# Learning What a Binder Needs Against an HdeA/HdeB Family Protein

Our target was an HdeA/HdeB family protein from an Oceanospirillaceae bacterium.

Target sequence: MKRIFIALALAISPVVSANNDVQMYGAGGNKCSSFVAAATAERSGESYVIDSYLSWAAGWSSLLSAQQNADVLNGIDGPTLKFELERYCRSFPNRYFANAVANLLARIASGELQPAAPL

Starting minibinder sequence: SELKRRVDILIALIRIEIELVKQNPDASEDQRENFRDTYKSFKKAFRRLEKKVSGDAMAEAKEALEELEEAIEALS

Everything that follows, structures and outcomes alike, was computed by models; none of it has been measured at the bench.

## 1. Asp37 to Ala

Our first mutant carried one mutation on helix 2 of the binder. Asp37 to Ala, within the binding region of the binder, was predicted to favor binding to the target, by a plain margin. Asp37 had formed a salt bridge with the target's Arg95. Ala37 still rested against Arg95, but the salt bridge was gone, and so was a hydrogen bond from the binder's Asn34 to the target's Asn99. The contacts don't explain the gain. Ala37 was carried forward.

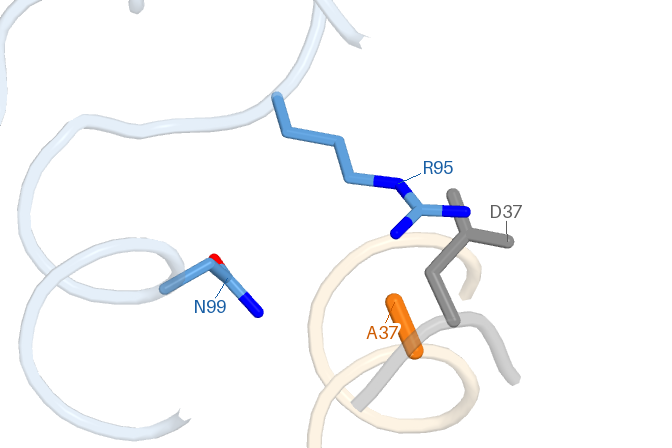
Close-up of Asp37 to Ala, with the old side chain gray, the new one orange, and the target's Arg95 and Asn99 blue. These views use one predicted model apiece and draw its polar contacts as dashes; the text follows the consensus of the predictions, so the two can differ.

## 2. Positions 8, 10, 16 and 48

Next came Asp8 to Tyr, Leu10 to Ala, Ile16 to Val and Arg48 to Glu. Were the binder to take on all four, the expected result would be a large loss of binding. In the current lead, Asp8, Leu10 and Ile16, all on helix 1, made only light contact, with the target's Gln68, Ala109, and Trp60 and Leu64 respectively. Arg48, on helix 2, lay against Ser110 and paired with the oppositely charged Glu112. The model could not place this mutant reliably. Glu48 would probably have set two negative charges against each other, though four mutations arrived together and none can be singled out. The lead stayed as it was.

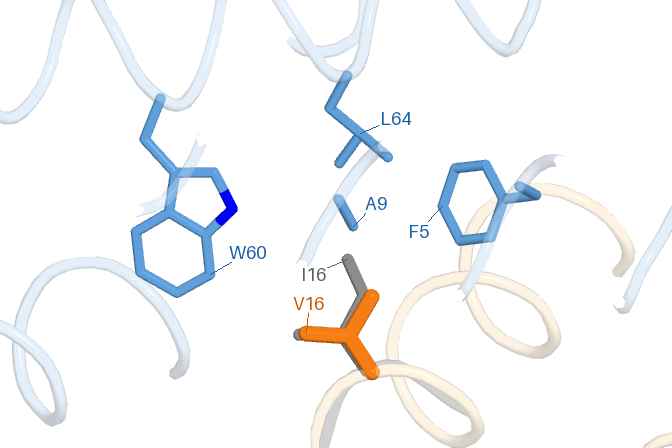
Close-up of Ile16 to Val, laid onto the earlier design's pose, with the target's Phe5, Ala9, Trp60 and Leu64.

## 3. Positions 23, 26, 30 and 76

This mutant combined Gln23 to Gly, Asp26 to Asn, Asp30 to Glu and Ser76 to Asn. The predicted effect of the set on binding was positive, again by a plain margin. Gln23, at the end of helix 1, had made no steady contact; Gly23 formed a backbone-to-backbone hydrogen bond with the target's Val22. In the loop, Asp26 had only grazed Asn20, while Asn26 hydrogen-bonded to Asp21 and lay against it. On helix 2, Glu30 kept Asp30's salt bridge with Lys31 and added a hydrogen bond and packing at Tyr96. Residue 76 touched nothing steadily before or after. Losing a negative charge beside Asp21 may have helped, but the credit belongs to the set. All four mutations were carried forward.

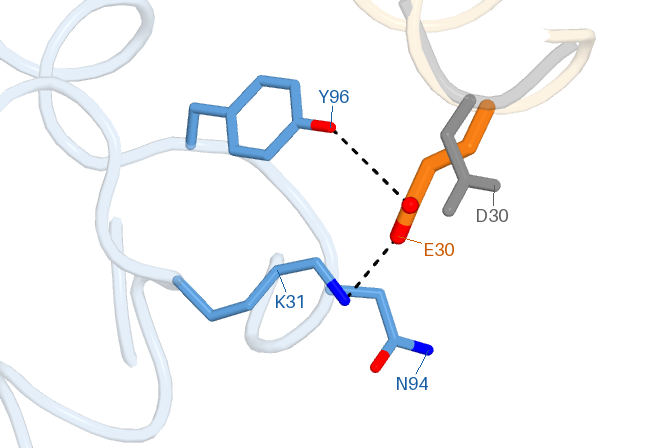
Close-up of Asp30 to Glu, with the target's Lys31, Asn94 and Tyr96.

## 4. Positions 8, 13, 20 and 45

Here we had Asp8 to Leu, Leu13 to Glu, Leu20 to Met and Ala45 to Lys. The short version for this set: likely much worse binding. In the lead, Leu13 sat among the target's Leu64, Leu105 and Ala106. Leu20 covered Met24, Ala45 met Ala106 from helix 2, and Asp8 brushed Gln68. The mutant gave no trustworthy placement on the target. Glu13 would put a charge into greasy surroundings, a likely problem, though not an isolated one. The lead was kept.

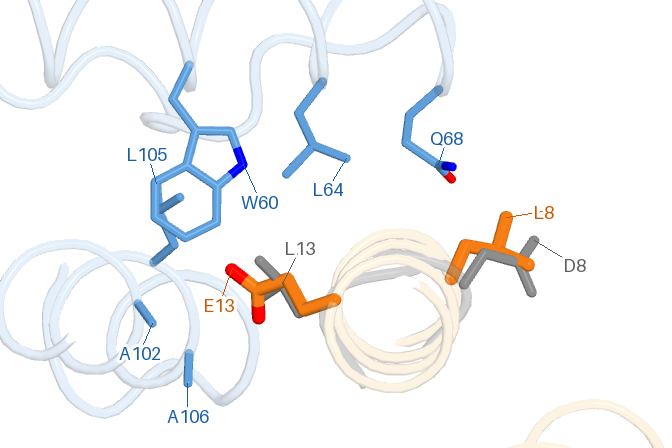
Close-up of Leu13 to Glu and Asp8 to Leu, laid onto the earlier design's pose, with the target's Trp60, Leu64, Gln68, Ala102, Leu105 and Ala106.

## 5. Arg48 to Ser

This was a single mutation on helix 2. With Arg48 to Ser, the predicted hold of the binder on the target was about unchanged. In the current lead, Arg48 lay against Ser110 and Glu112, without the earlier salt bridge. The much shorter Ser48 kept only a slight touch on Ser110. It seems that the arginine's reach contributed little here. The lead kept Arg48.

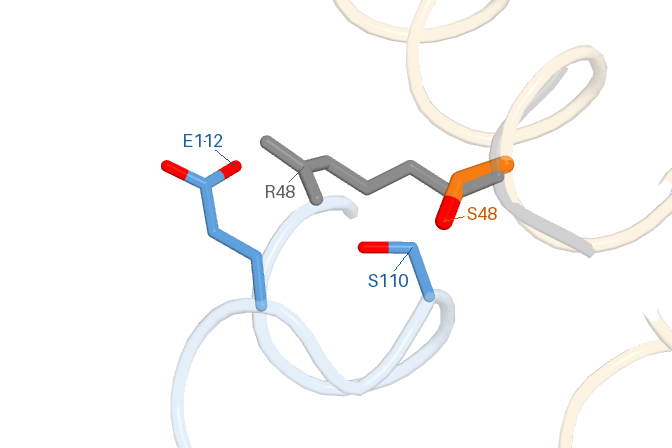
Close-up of Arg48 to Ser, with the target's Ser110 and Glu112.

## 6. Positions 6, 9, 24 and 41

The mutations were Arg6 to Ser, Ile9 to Glu, Asn24 to Gln and Ser41 to Glu. Together, within the binding region of the binder, they were predicted to disfavor binding to the target strongly. Arg6 had covered Ala109, and Ile9 had rested on Gln68, Val72 and Ala109. Asn24 had hydrogen-bonded to the backbone of Val22, and Ser41 to Asn103. No dependable complex came out of the model. A charged Glu9 beside Val72 and Ala109 is a plausible culprit, but it was one of four. The lead stood.

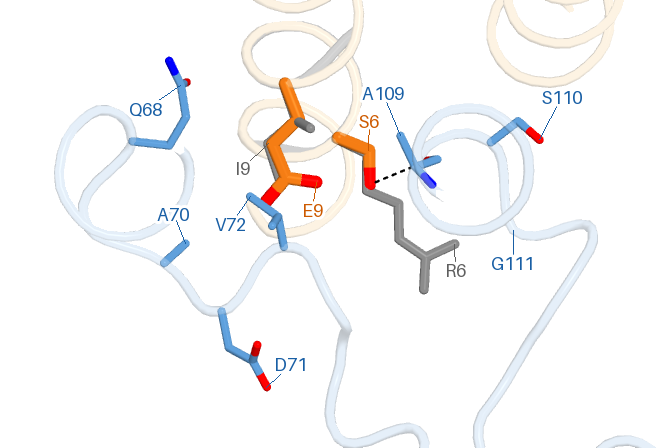
Close-up of Ile9 to Glu and Arg6 to Ser, with the target's Gln68, Ala70, Asp71, Val72, Ala109, Ser110 and Gly111.

## 7. Positions 5, 6, 30 and 41

Now Arg5 to Val, Arg6 to Tyr, Glu30 to Asn and Ser41 to Thr. Were the binder to take these on, the modelled result would be a large loss of binding. Val5 kept only a trace of Arg5's contact with Ala70. Tyr6 stayed on Ala109 and gained a hydrogen bond to Asn74, and Thr41 held Asn103 just as Ser41 had. Asn30, however, lost both Lys31 and Tyr96, and Asn26 let go of Asp21. The shorter side chain at 30 may simply not reach, though the set was never split. The lead was unchanged.

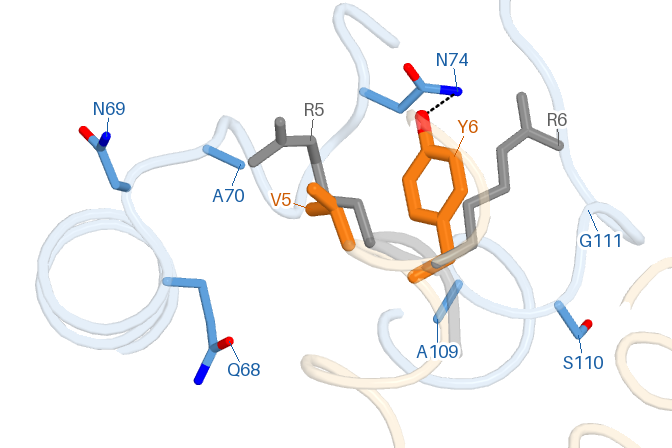
Close-up of Arg6 to Tyr and Arg5 to Val, with the target's Gln68, Asn69, Ala70, Asn74, Ala109, Ser110 and Gly111.

## 8. Positions 9, 13, 16 and 48

This set was Ile9 to Met, Leu13 to Ala, Ile16 to Val and Arg48 to Lys. Its predicted effect on binding was strongly negative. Ile9 and Leu13 supplied much of helix 1's greasy contact, Ile9 at Val72 and Ala109, Leu13 at Leu64, Leu105 and Ala106. The model lost confidence in where the mutant sat. Ala13 would probably cover less of that surface, but the cause can't be pinned to it. The lead remained.

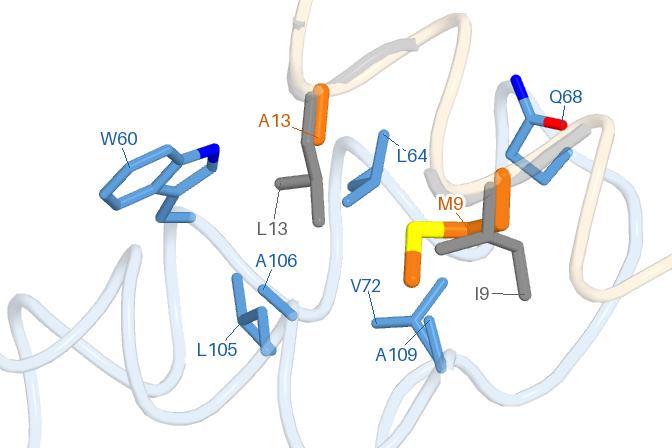
Close-up of Ile9 to Met and Leu13 to Ala, laid onto the earlier design's pose, with the target's Trp60, Leu64, Gln68, Val72, Leu105, Ala106 and Ala109.

## 9. Ile9 to His

Position 9 again, this time alone. The short version for Ile9 to His: likely no real change in binding. His9 still lay against Gln68 and Val72 but gave up Ala109, while the binder's Asn24 gained contact with Asp21. A neutral or weakly polar ring seems tolerable here. The lead kept Ile9.

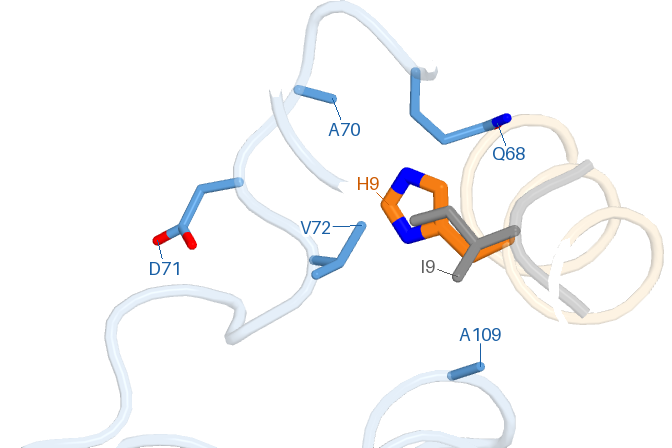
Close-up of Ile9 to His, with the target's Gln68, Ala70, Asp71, Val72 and Ala109.

## 10. Positions 9, 16, 25 and 34

We turned to Ile9 to Val, Ile16 to Trp, Pro25 to Arg and Asn34 to Tyr. With these four, the binder's predicted hold on the target loosened greatly. Yet Val9 kept Val72 and Ala109, Trp16 sat more firmly on Trp60, and Tyr34 touched Met24, Tyr96, Ala98 and Asn99. Against that, Arg25 had a weaker touch on Asp21 than Pro25, Asn26 lost Asp21 altogether, and Arg5 left Ala70. The contacts don't single out a cause. The lead held.

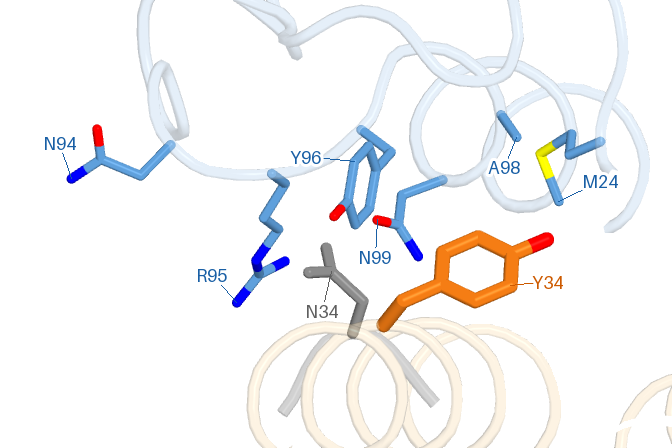
Close-up of Asn34 to Tyr, with the target's Met24, Asn94, Arg95, Tyr96, Ala98 and Asn99.

## 11. Positions 9, 23, 42 and 44

The mutations were Ile9 to Gln, Gly23 to Val, Phe42 to Met and Lys44 to Ala. Within the binding region of the binder, this set was predicted to disfavor binding to the target, and by a lot. Gln9 kept only Val72. Met42 just grazed Ala106, where Phe42 had covered Ala102 as well, and Ala44 lost a faint touch on Glu112. Val23 no longer bonded to Val22, and Asn24 and Asn26 also lost their hydrogen bonds. Valine's extra bulk may have disturbed that stretch, but this is a guess from a mixed set. The lead was kept.

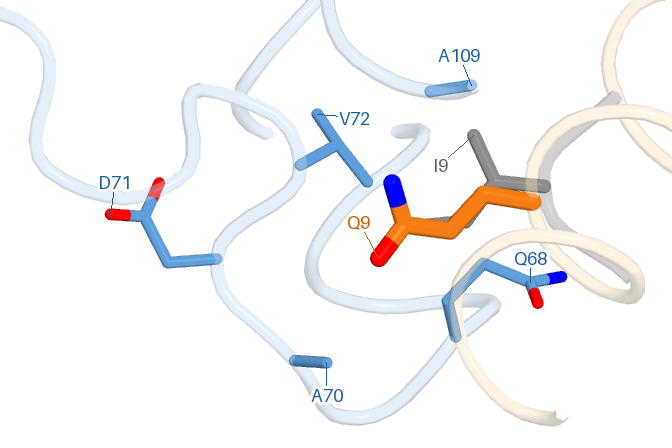
Close-up of Ile9 to Gln, with the target's Gln68, Ala70, Asp71, Val72 and Ala109.

## 12. Positions 12, 23, 30 and 42

This mutant had Ala12 to Arg, Gly23 to Ser, Glu30 to Pro and Phe42 to Trp. Were the binder to take on all four, a large loss of binding would be expected. In the lead, Ala12 sat against Gln68, Gly23 bonded to Val22, Glu30 engaged Lys31 and Tyr96, and Phe42 covered Ala102 and Ala106. No convincing pose emerged. Proline's side chain cannot hydrogen-bond to Tyr96 as glutamate's did, which may have contributed. The lead stayed.

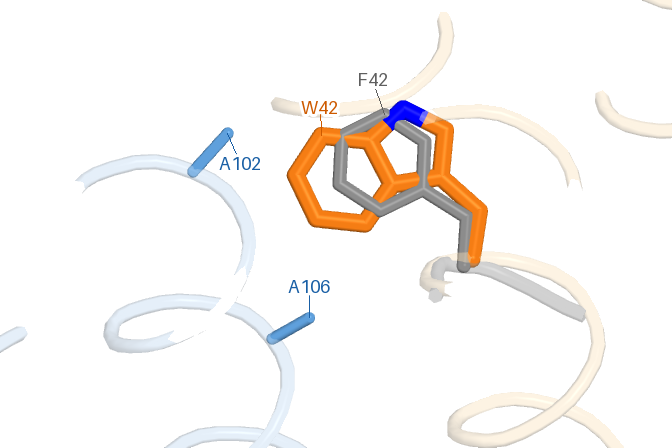
Close-up of Phe42 to Trp, with the target's Ala102 and Ala106.

## 13. Leu13 to Met

A single mutation again, in the middle of helix 1. The predicted effect of Leu13 to Met on binding was negative, plainly though not drastically. Met13 met the same three residues, Leu64, Leu105 and Ala106. The losses were elsewhere: Ile9 left Ala109, Asn26 left the surface of Asp21, and Glu30 lost its hydrogen bond to Tyr96. Both side chains are greasy, so the difference may be one of shape. The lead kept Leu13.

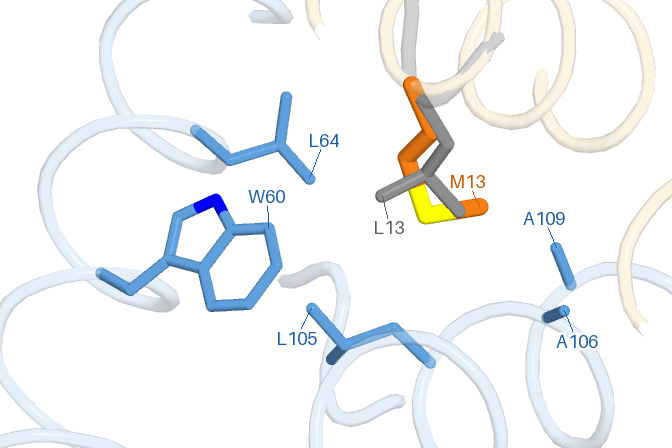
Close-up of Leu13 to Met, with the target's Trp60, Leu64, Leu105, Ala106 and Ala109.

## 14. Positions 30, 38, 44 and 52

All four mutations were on helix 2: Glu30 to Gln, Thr38 to Gly, Lys44 to Arg and Lys52 to Gln. The short version for the set: likely about the same binding. Gln30 lost the salt bridge with Lys31 but stayed on Tyr96 and hydrogen-bonded to the backbone of Asn94. Gly38 gave up Thr38's hydrogen bond to Asn99. Arg44 gained a salt bridge with Glu112, and Gln52 a hydrogen bond to the backbone of Ser110. Gains and losses may have balanced. The lead was not replaced.

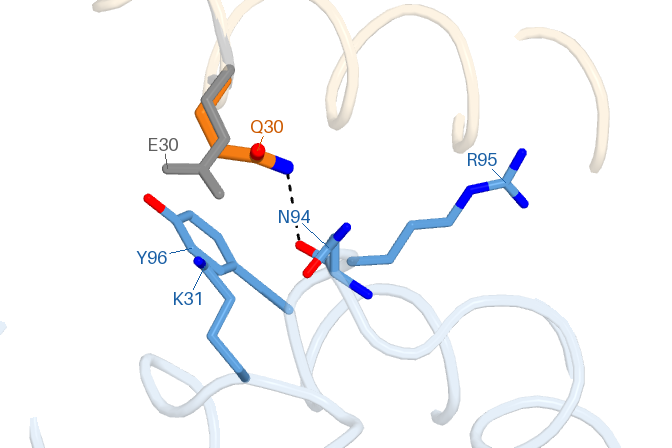
Close-up of Glu30 to Gln, with the target's Lys31, Asn94, Arg95 and Tyr96.

## 15. Leu10 to Ile

One mutation on helix 1. With Leu10 to Ile, the predicted hold of the binder on the target was about unchanged. Leu10 had only skimmed Ala109; Ile10 settled against both Ala106 and Ala109. Trading one greasy side chain for another of equal size probably changes little at this edge. The lead kept Leu10.

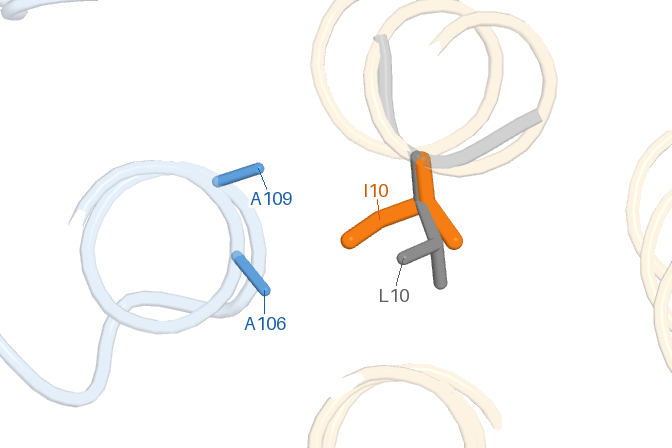
Close-up of Leu10 to Ile, with the target's Ala106 and Ala109.

## 16. Positions 13, 20, 34 and 42

Here came Leu13 to Ile, Leu20 to His, Asn34 to Lys and Phe42 to Tyr. Within the binding region of the binder, the set was predicted to disfavor binding to the target strongly. Ile13 and Tyr42 kept their predecessors' contacts. His20 lost Met24. Asn34 had bonded to Tyr96's backbone through its side chain and to Asn99 through its own backbone; Lys34 reached the backbone of Asn94 instead and sat near the target's Lys31. Those like charges may repel, but the set wasn't separated. The lead stood.

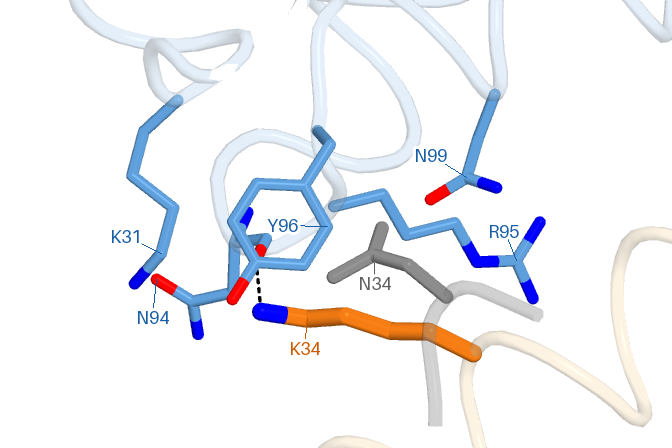
Close-up of Asn34 to Lys, with the target's Lys31, Asn94, Arg95, Tyr96 and Asn99.

## 17. Positions 6, 10, 16 and 34

This set held Arg6 to Lys, Leu10 to Met, Ile16 to Val and Asn34 to Asp. Were the binder to take it on, the modelled result would be a large loss of binding. Arg6 had covered Ala109, Leu10 and Ile16 had made light greasy contact, and Asn34 had held Tyr96 and Asn99. The mutant could not be placed with any assurance. Asp34 would bring a charge where a neutral side chain had fitted, a possible but unproven reason. The lead was unchanged.

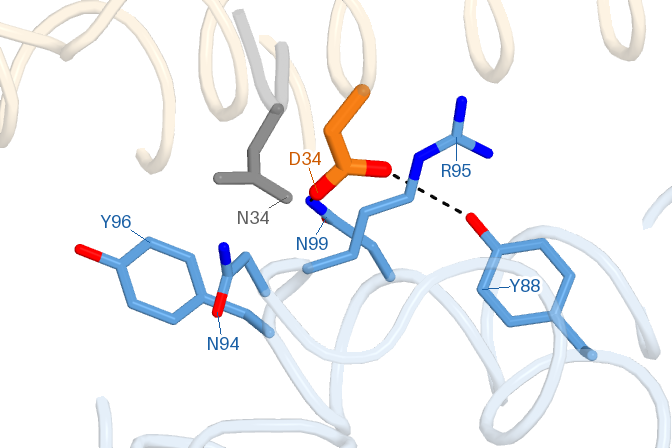
Close-up of Asn34 to Asp, with the target's Tyr88, Asn94, Arg95, Tyr96 and Asn99.

## 18. Positions 6, 30, 41 and 52

The mutations were Arg6 to Ile, Glu30 to Trp, Ser41 to Glu and Lys52 to Leu. Their combined effect on binding was predicted to be strongly negative. The lead had Arg6 on Ala109, Glu30 at Lys31 and Tyr96, Ser41 bonded to Asn103, and Lys52 just reaching Ser110. The model again offered no pose to rely on. Glu41 would replace a small neutral group with a larger, charged one, which may fit poorly, though its share is unknown. The lead was not displaced.

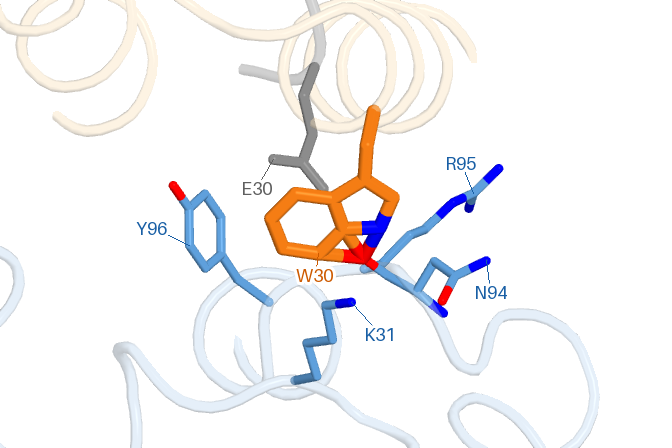
Close-up of Glu30 to Trp, with the target's Lys31, Asn94, Arg95 and Tyr96.

That leaves the mutant from the third trial as the overall best, predicted to be far better than the start. It carries Gln23 to Gly, Asp26 to Asn, Asp30 to Glu, Asp37 to Ala and Ser76 to Asn.

Final binder sequence: SELKRRVDILIALIRIEIELVKGNPNASEEQRENFRATYKSFKKAFRRLEKKVSGDAMAEAKEALEELEEAIEALN

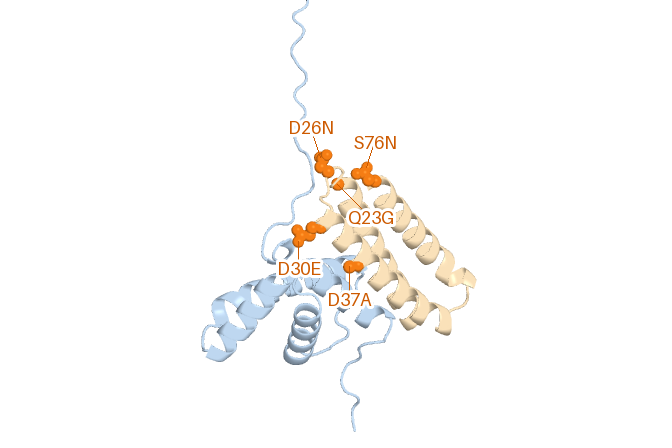
The whole final complex, with the target pale blue, the binder pale orange, and the side chains that differ from the start shown as orange spheres.

## What this target wants from a binder

The predictions favor a greasy face on helix 1. Leu13 is the clearest case: even methionine, tested alone, was predicted to be worse, and every other replacement sat in a failing set. Position 9 is more forgiving, since histidine alone changed little, but glutamate there looks risky. Position 10 accepts leucine or isoleucine.

On helix 2, the predictions favor Phe42 over Ala102 and Ala106, a small hydroxyl side chain at 41 facing Asn103, and neutral Asn34 near Tyr96 and Asn99. The alternatives at 34 and 42 failed only in company, so that advice is tentative. At 30, a side chain long enough to engage Tyr96 seems useful; glutamate does so, and glutamine was tolerated in a mixed set. At 37, alanine was predicted to beat aspartate, despite the lost salt bridge. Arg48 looks replaceable by serine.

Where the helices join, Gly23, Asn24 and Asn26 meet the target's Val22 and Asp21, and the predictions favor keeping that small, polar stretch.

What to avoid, on this evidence, is charge in the greasy patch and, more tentatively, negative charge facing Asp21 or Glu112. A final caution: more contacts did not always mean better predicted binding, and a salt bridge was not always worth keeping.